# Changing a minibinder against 5-hydroxyisourate hydrolase

A tyrosine near the C terminus of 5-hydroxyisourate hydrolase, from Protostomia, offers a binder both an aromatic ring to pack against and a hydroxyl for hydrogen bonding. Here an 89-residue minibinder meets that tyrosine and the surrounding site with a beta sheet. All structures and binding outcomes below are computed predictions, and none comes from an assay.

Target sequence: MAQGSPLTTHILDTARGCPARNVPISLYRRQNDGWHLLANGATNNDGRCPGLLTQQQFTQGTYKLYFDTGAYYNMLDEKGFFPYVEVVFVINEPNQHYHVPLLLSPYSYSTYRGS

Starting binder: SLEEEEEREMRRSERVVLRELRRRYRREGYEPTNLVADWNFGIFIFVVKIERKDGKPKVFLIMASRTSEPLVFRYRFKKSGETFEARIQ

Co-folded model of the target and the binder:
């Protein structure tokens, strides 16, 4: 499998006008008794986190991306309203590519599904 | 490939966005100093910072979406609770 992940994210700091670097990220898949951790990482200098999971790991199900935005703002010596952000989504066709970015500011966030 | 064509379209839209921001804010002394790009199902997202000497920077979130005319995009610019739109060829 190439280095491309079937699931990608990108964090953009819309207040500072830059990528959000060094944001800790956790990826989970829903199982009967809760969330099963699949991967941990942090955003790079471009605000991306490549290689979170492989195609083999990516199956049908409900997934959660956890963004430790509190740690991000602590590293900047700033306060944000959201101690963390979680985005939950459903994958029905795991052989497609999914892009789930985060547009982040201290008191607002937005996400969308891209490809 | 389709991915390569979309990247070329995104870079073209990037130039349009920067040119429009320069045109609108040059007289106030602002220049773009940073741009981050992302894309989403035929929509391009840009976060652009513009700065001037001795002034607070302005940061714009721009969404560029396709129109019915080929190679023509609609741009929505948003800044700190303000929104304006432009249709730029």

On the binder's first strand, Asn34, Val36 and Asp38 meet target Gly17, Leu12 and Arg48, respectively. Binder Asn40 and Ile45 rest against the target's tyrosine, Tyr112. Each step changes the incumbent, the best binder so far.

## Step 1: I45W + V59N

What follows from tryptophan on the second strand and asparagine on the third?

Result: Predicted affinity falls sharply, and the starting design stays. Ile45 lay against target Tyr112, and Val59 against target Thr14 and Gly17; the variant cannot be placed reliably. Crowding at 45 or polarity at 59 could be responsible.

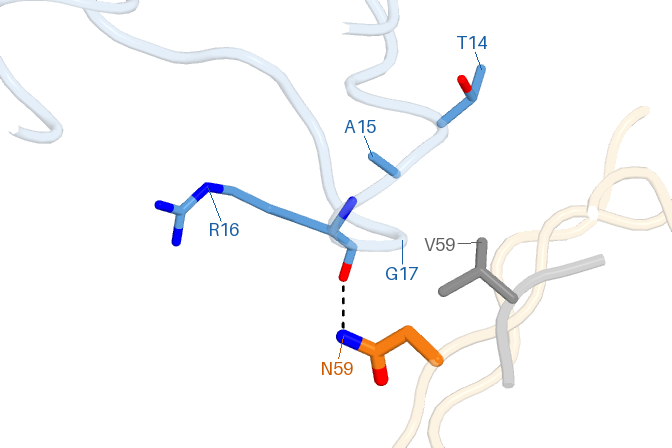
V59N, with the old side chain gray, the new one orange, and target Thr14, Ala15, Arg16 and Gly17 blue. Dashes in these pictures mark polar contacts in a single prediction; a bond that most other predictions lack is treated as absent in the text.

## Step 2: W39K + F41I + P57F

How does the binder fare with aromatics removed at 39 and 41 and one added at 57?

Result: Predicted affinity rises, and all three changes carry forward. First-strand Trp39 only grazed target His99 and Ser115, whereas Lys39 forms a backbone-to-backbone hydrogen bond with Ser115. In the loop, Ile41 keeps target Gly114 but gives up packing on Arg113 and Ser115. Third-strand Phe57 just brushes target Ala15. The backbone bond may help, though no change is isolated.

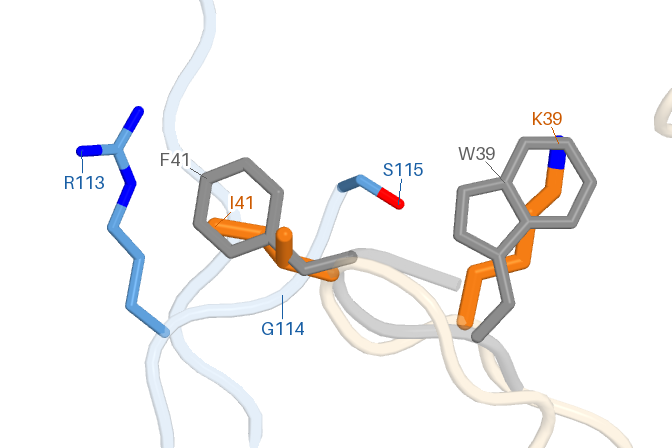
F41I and W39K beside target Arg113, Gly114 and Ser115.

## Step 3: N40D + F57L

What does an acid at first-strand position 40 do, together with leucine at 57?

Result: The pair is expected to reduce affinity and is dropped. Residue 40 shifts from target Tyr112 to His99. Binder Asp38 loses its hydrogen bond to Tyr112, and binder Ile41 leaves target Gly114. Leu57 grazes target Ala15 as phenylalanine did, making the acid the likelier cause.

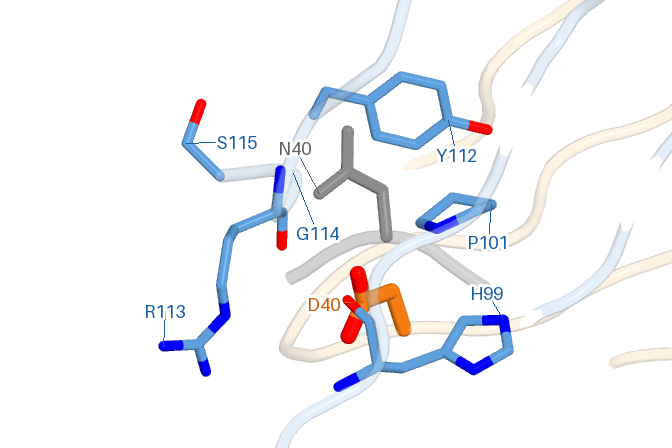
N40D with target His99, Pro101 and Tyr112 through Ser115.

## Step 4: E6T + D38E + N40E

What happens with glutamates at 38 and 40 and threonine in the helix?

Result: This is expected to be a weaker binder, so the incumbent stands. Glu38 keeps the salt bridge to target Arg48 and hydrogen bonds to His10 and His99, but loses the bond to Tyr112. Glu40 still lies against Tyr112, and position 6 makes no lasting contact. Packing on target Gly17, Cys18 and Gly114 also thins, suggesting that the longer acids displace the sheet.

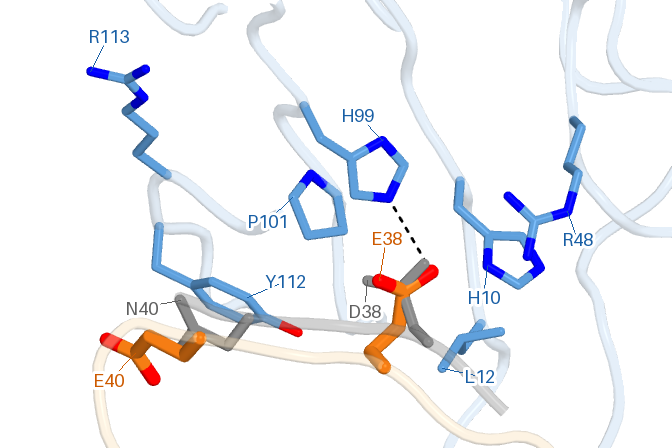
D38E and N40E among target His10, Arg48, His99 and Tyr112.

## Step 5: V36D + D38N

What if the first strand carries its acid at 36 instead of 38?

Result: The changes are predicted to be very harmful and are discarded. No dependable pose emerges. Aspartate would put a charge where Val36 nestled against target Leu12, Cys18 and Pro19, while neutral Asn38 cannot form the salt bridge with target Arg48. Either could explain the loss.

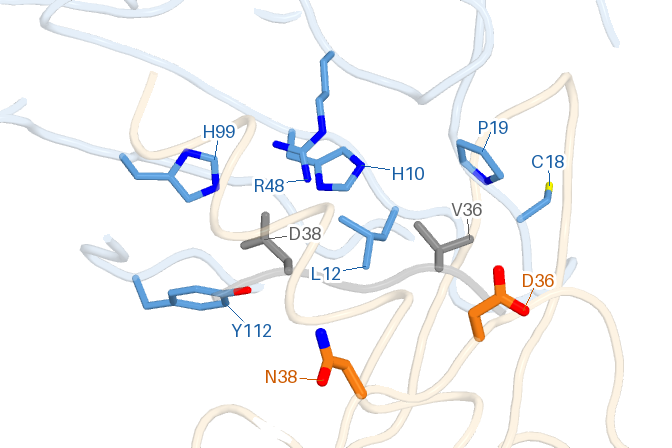
D38N and V36D laid onto the earlier pose, near target Leu12, Cys18, Pro19 and Arg48.

## Step 6: M10F + N34L + N40D

How does replacing Asn34 and Asn40 work out, alongside phenylalanine in the helix?

Result: Predicted affinity falls steeply, and the incumbent remains. The variant has no trustworthy placement. Met10 had no stable target contact, and N40D appeared in a milder loss in step 3. Suspicion therefore falls on Leu34, whose side chain cannot replace asparagine's hydrogen bond to the target's Gly17 backbone.

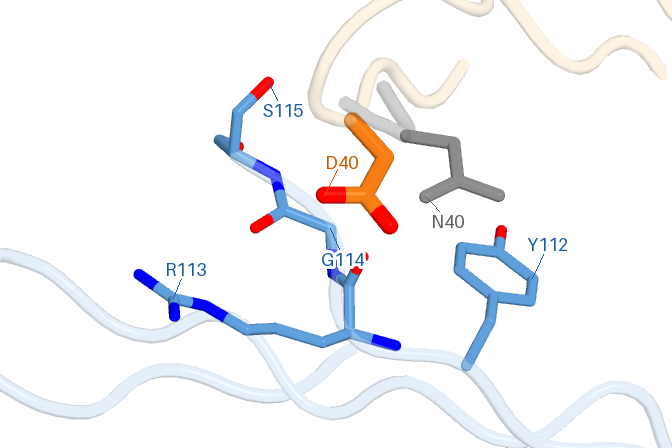
N40D laid onto the earlier pose, beside target Tyr112 through Ser115.

## Step 7: K39Q + L61Y

What do glutamine on the first strand and tyrosine on the third bring?

Result: The pair is predicted to be harmless but offers no clear gain, so it is not kept. Tyr61 rests on target Leu103, as leucine did. Gln39 loses the backbone bond to target Ser115, while binder Asn40 gains hydrogen bonds to the target backbone at His99 and Tyr112. These effects may cancel.

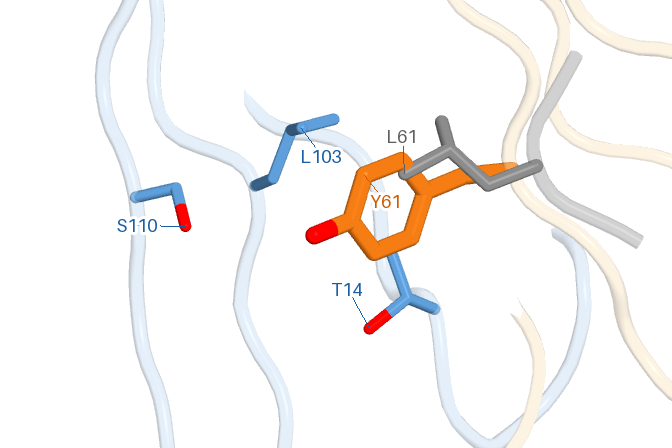
L61Y with target Thr14, Leu103 and Ser110.

## Step 8: K39L + I45M + F57L

How do leucines at 39 and 57 combine with methionine at 45?

Result: The variant is expected to be a much weaker binder and is set aside. Its position on the target is uncertain. Flexible methionine may fit target Tyr112 less well than strand-favoring isoleucine, or Leu39 may disturb the backbone bond to target Ser115; the contacts cannot decide.

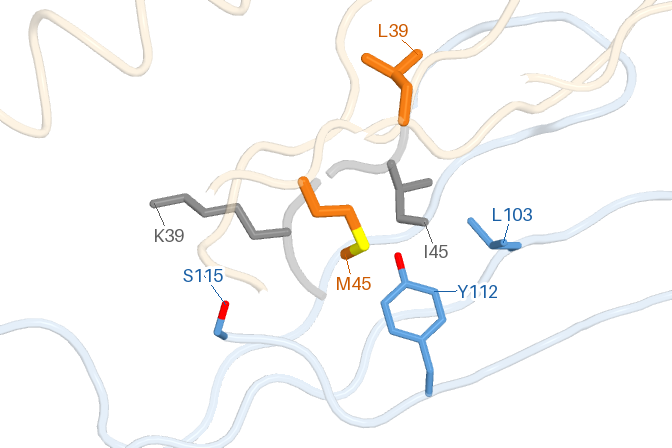
I45M and K39L laid onto the earlier pose, with target Leu103, Tyr112 and Ser115.

## Step 9: D38S + I41Y + V59S

What comes of serines at 38 and 59 and tyrosine in the loop?

Result: These changes are expected to reduce affinity greatly, and none is retained. No convincing complex is predicted. Serine lacks the charge Asp38 offered target Arg48, and the nonpolar surface Val59 offered target Thr14 and Gly17. A bulkier residue 41 beside target Gly114 may also contribute.

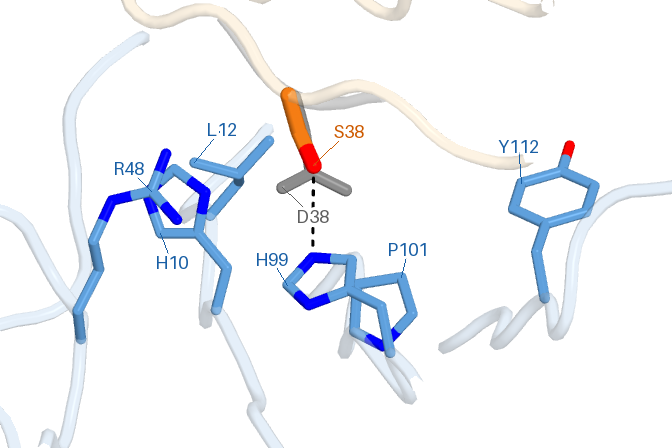
D38S amid target His10, Arg48, His99 and Tyr112.

## Step 10: N34L + I45Y

What is the effect of leucine at 34 with tyrosine at 45?

Result: Predicted affinity falls far below that of the incumbent, which stays. The binding mode is unresolved. As in step 6, Leu34 removes the amide that bonded to target Gly17; as in step 1, a large ring at 45 may crowd target Tyr112.

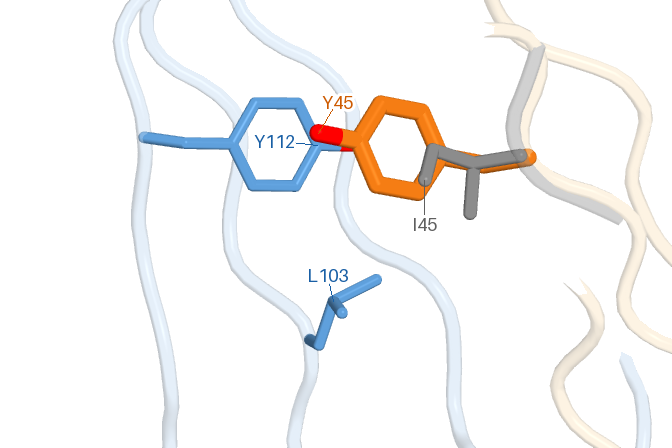
I45Y laid onto the earlier pose, next to target Leu103 and Tyr112.

## Step 11: E3D + K39Q

How does glutamine at 39 fare when paired with a shorter acid in the helix?

Result: Predicted affinity rises sharply, making this the incumbent. Position 3 has no persistent target contact, and Gln39 only skims target His99 and Tyr112. The gains appear nearby: binder Asn40 bonds to the Tyr112 backbone, Ile41 takes over the backbone bond to target Ser115, and Ile43 settles against target Gly114. A better fit to the target's tail is plausible. However, K39Q brought no net gain alongside L61Y in step 7, so it cannot take sole credit.

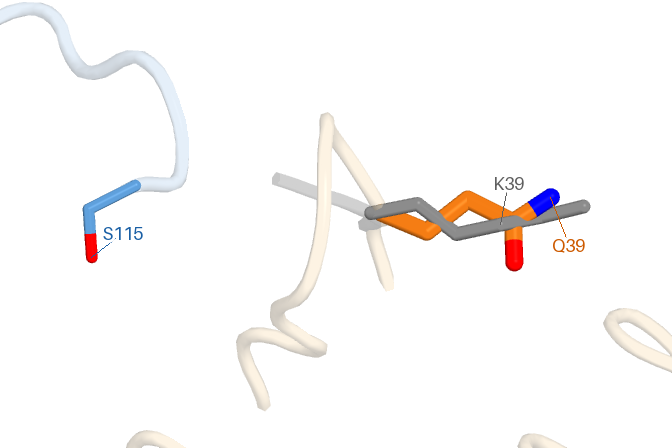
K39Q beside target Ser115.

## Step 12: E9L + Q39K + S65R

What happens when lysine returns at 39, with leucine at 9 and arginine at 65?

Result: The set is predicted to be helpful and carries forward. Third-strand Ser65 had no regular target contact, but the longer Arg65 donates a hydrogen bond to the target's Gly114 backbone, a plausible source of the gain. Binder Asp38 adds packing on target Tyr112, while Ile41 stops packing on Gly114. Lys39 merely brushes target His99, and helix position 9 stays outside the interface.

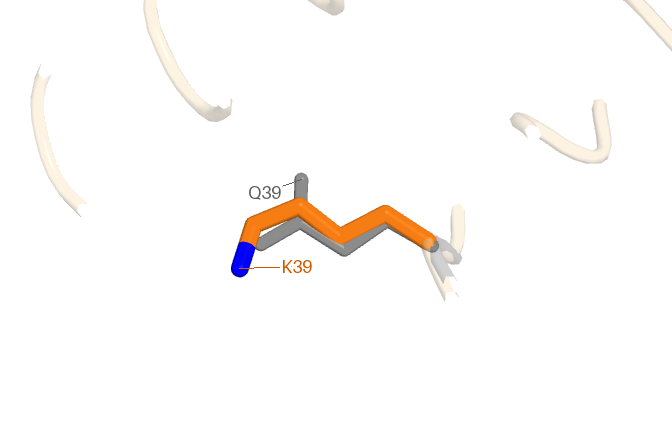
Q39K, with no target residue close enough to be drawn.

## Step 13: N34S + I41F

What follows from serine at 34 and the original phenylalanine at 41?

Result: The pair is predicted to be strongly harmful and is rejected. The incumbent's Ile41 lies against target Arg113 and pairs its backbone with Gly114; the variant finds no reliable pose. Since the starting design accommodated Phe41, the likelier problem is that Ser34 is too short to reach target Gly17.

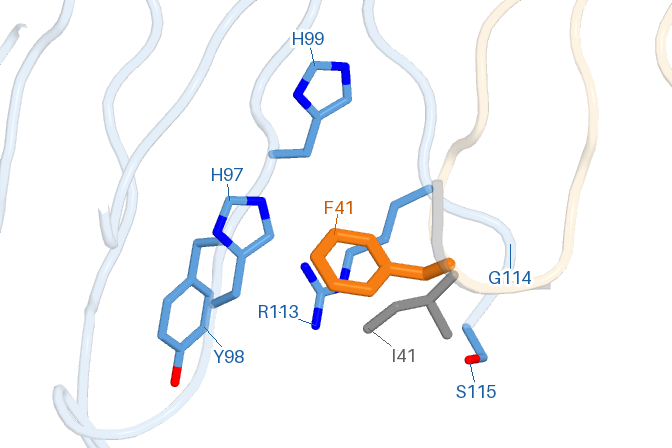
I41F laid onto the earlier pose, near target His99, Arg113, Gly114 and Ser115.

## Step 14: N40E + I41R

How do opposite charges behave where the first strand meets the loop?

Result: A much weaker binder is expected, and the incumbent holds. Glu40 still touches the target's tail but lacks Asn40's hydrogen bonds to the backbone of His99 and Tyr112, consistent with losing the amide donor. Arg41 sits near target Arg113, where like charges probably repel. Binder Arg65 also loses its bond to target Gly114.

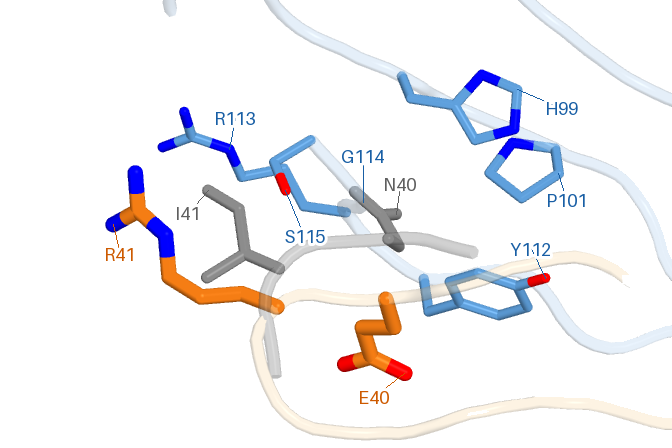
N40E and I41R with target His99, Tyr112, Arg113 and Gly114.

## Step 15: N34D + I45V + V47I

What do three conservative changes across the first two strands add up to?

Result: Predicted affinity falls, and they are not adopted. Val45 still meets target Tyr112, and Ile47 still covers target Leu12, Thr14 and Gly17, although binder Val59 loses Thr14. Asp34 barely reaches Gly17, and the hydrogen bond is gone. That may matter most, since a carboxylate cannot donate to a backbone carbonyl as asparagine can.

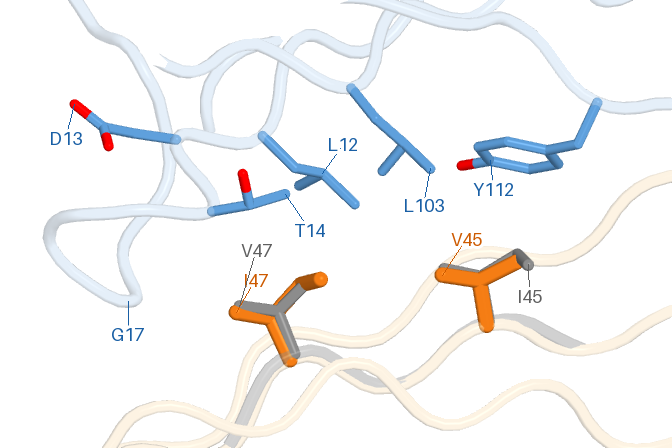
V47I and I45V with target Leu12, Thr14, Gly17 and Tyr112.

## Step 16: V36E + I45Y

How does the site respond to glutamate at 36 and tyrosine at 45?

Result: The pair is expected to reduce affinity severely and is dropped. No well-defined complex emerges. Glu36 would bring charge to the target's nonpolar Leu12, Cys18 and Pro19, and Tyr45 would add bulk beside target Tyr112. Both echo earlier losses, though neither is tested alone.

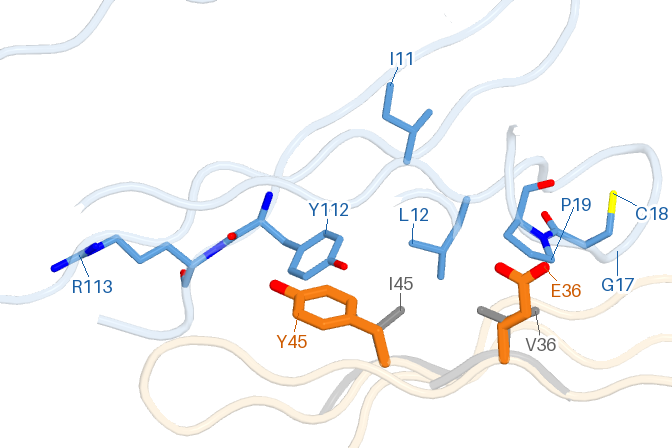
V36E and I45Y laid onto the earlier pose, with target Leu12, Cys18, Pro19 and Tyr112.

## Step 17: N40G + V59L

What if position 40 has no side chain and position 59 a longer one?

Result: Predicted affinity falls markedly, leaving the incumbent in place. Gly40 makes a backbone hydrogen bond to target Ser115, but the bonds to His99 and Tyr112 vanish. Binder Ile41 loses its backbone bond to target Gly114, and Ile43 its packing there. Residue 59 moves from target Thr14 and Gly17 to Ala15. Both ends of the interface seem to loosen.

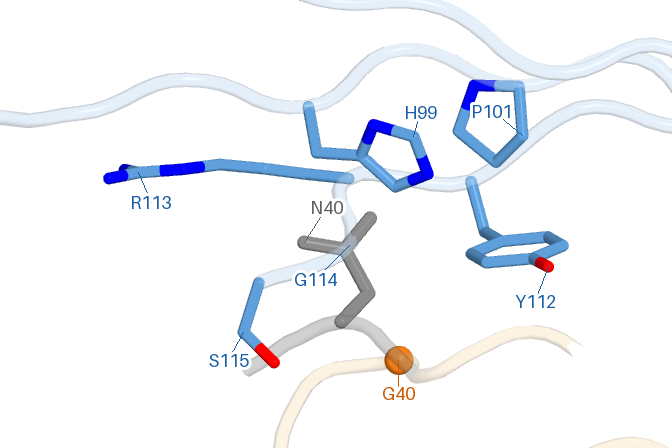
N40G beside target His99, Pro101 and Tyr112 through Ser115.

## Step 18: V36P + K39A + I45V

What do proline and alanine on the first strand do, with valine at 45?

Result: The combination is predicted to be highly harmful and is not kept. Its placement is unreliable. Lys39 hardly touched the target, and Val45 preserved contact with target Tyr112 in step 15. Pro36 is the main suspect: lacking a backbone NH, it could distort the strand over target Leu12, Cys18 and Pro19.

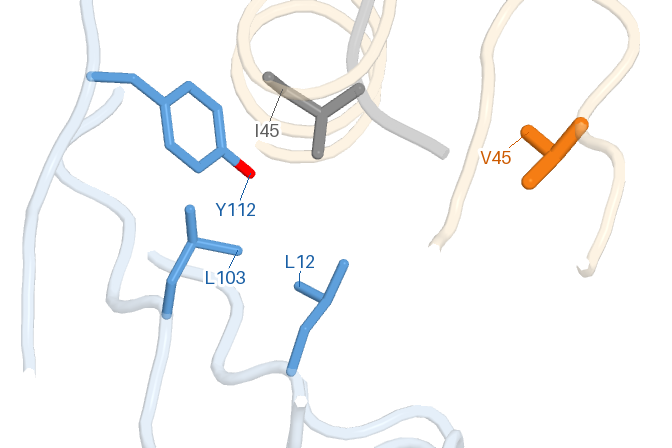
I45V laid onto the earlier pose, with target Leu12, Leu103 and Tyr112.

## E3D + E9L + W39K + F41I + P57F + S65R

The best design overall is the incumbent from step 12, which builds on steps 2 and 11. It is expected to be a much stronger binder than the start, and its interface is predicted with confidence.

Final binder: SLDEEEERLMRRSERVVLRELRRRYRREGYEPTNLVADKNIGIFIFVVKIERKDGKFKVFLIMARRTSEPLVFRYRFKKSGETFEARIQ

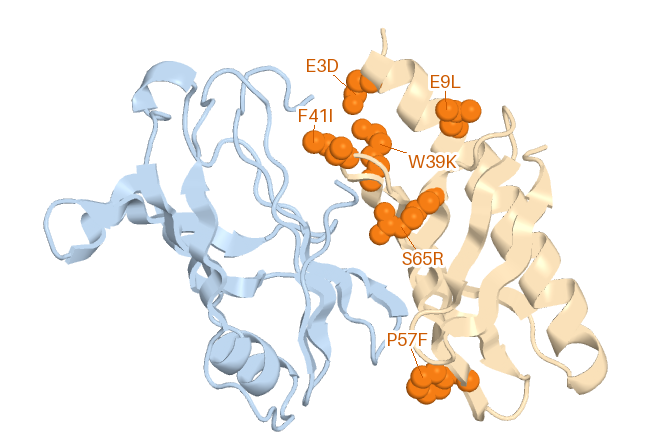
The whole final complex, with the target pale blue, the binder pale orange and side chains that differ from the start as orange spheres.

## What this target wants from a binder

Because changes always come in groups, preferences at single positions are inferences. On the binder's first strand, the predictions favor precise polar contacts: Asn34 to the target's Gly17 backbone, Asp38 to target Arg48, His10, His99 and Tyr112, and Asn40 to the backbone of His99 and Tyr112.

They also favor compact aliphatic side chains: Val36 on target Leu12, Cys18 and Pro19, Ile45 on target Tyr112, and Val47 and Val59 around target Thr14 and Gly17. The target's tail at Arg113 and Gly114 is held by binder Ile41, Ile43 and the long donor Arg65. Binder position 39 accommodates lysine or glutamine, and either leucine or tyrosine at 61 reaches target Leu103.

The predictions disfavor designs that replace the amide at 34 or 40 or the aspartate at 38, or that carry an acid or proline at 36, an aromatic at 45, a polar or longer residue at 59, or a positive charge at 41 beside target Arg113.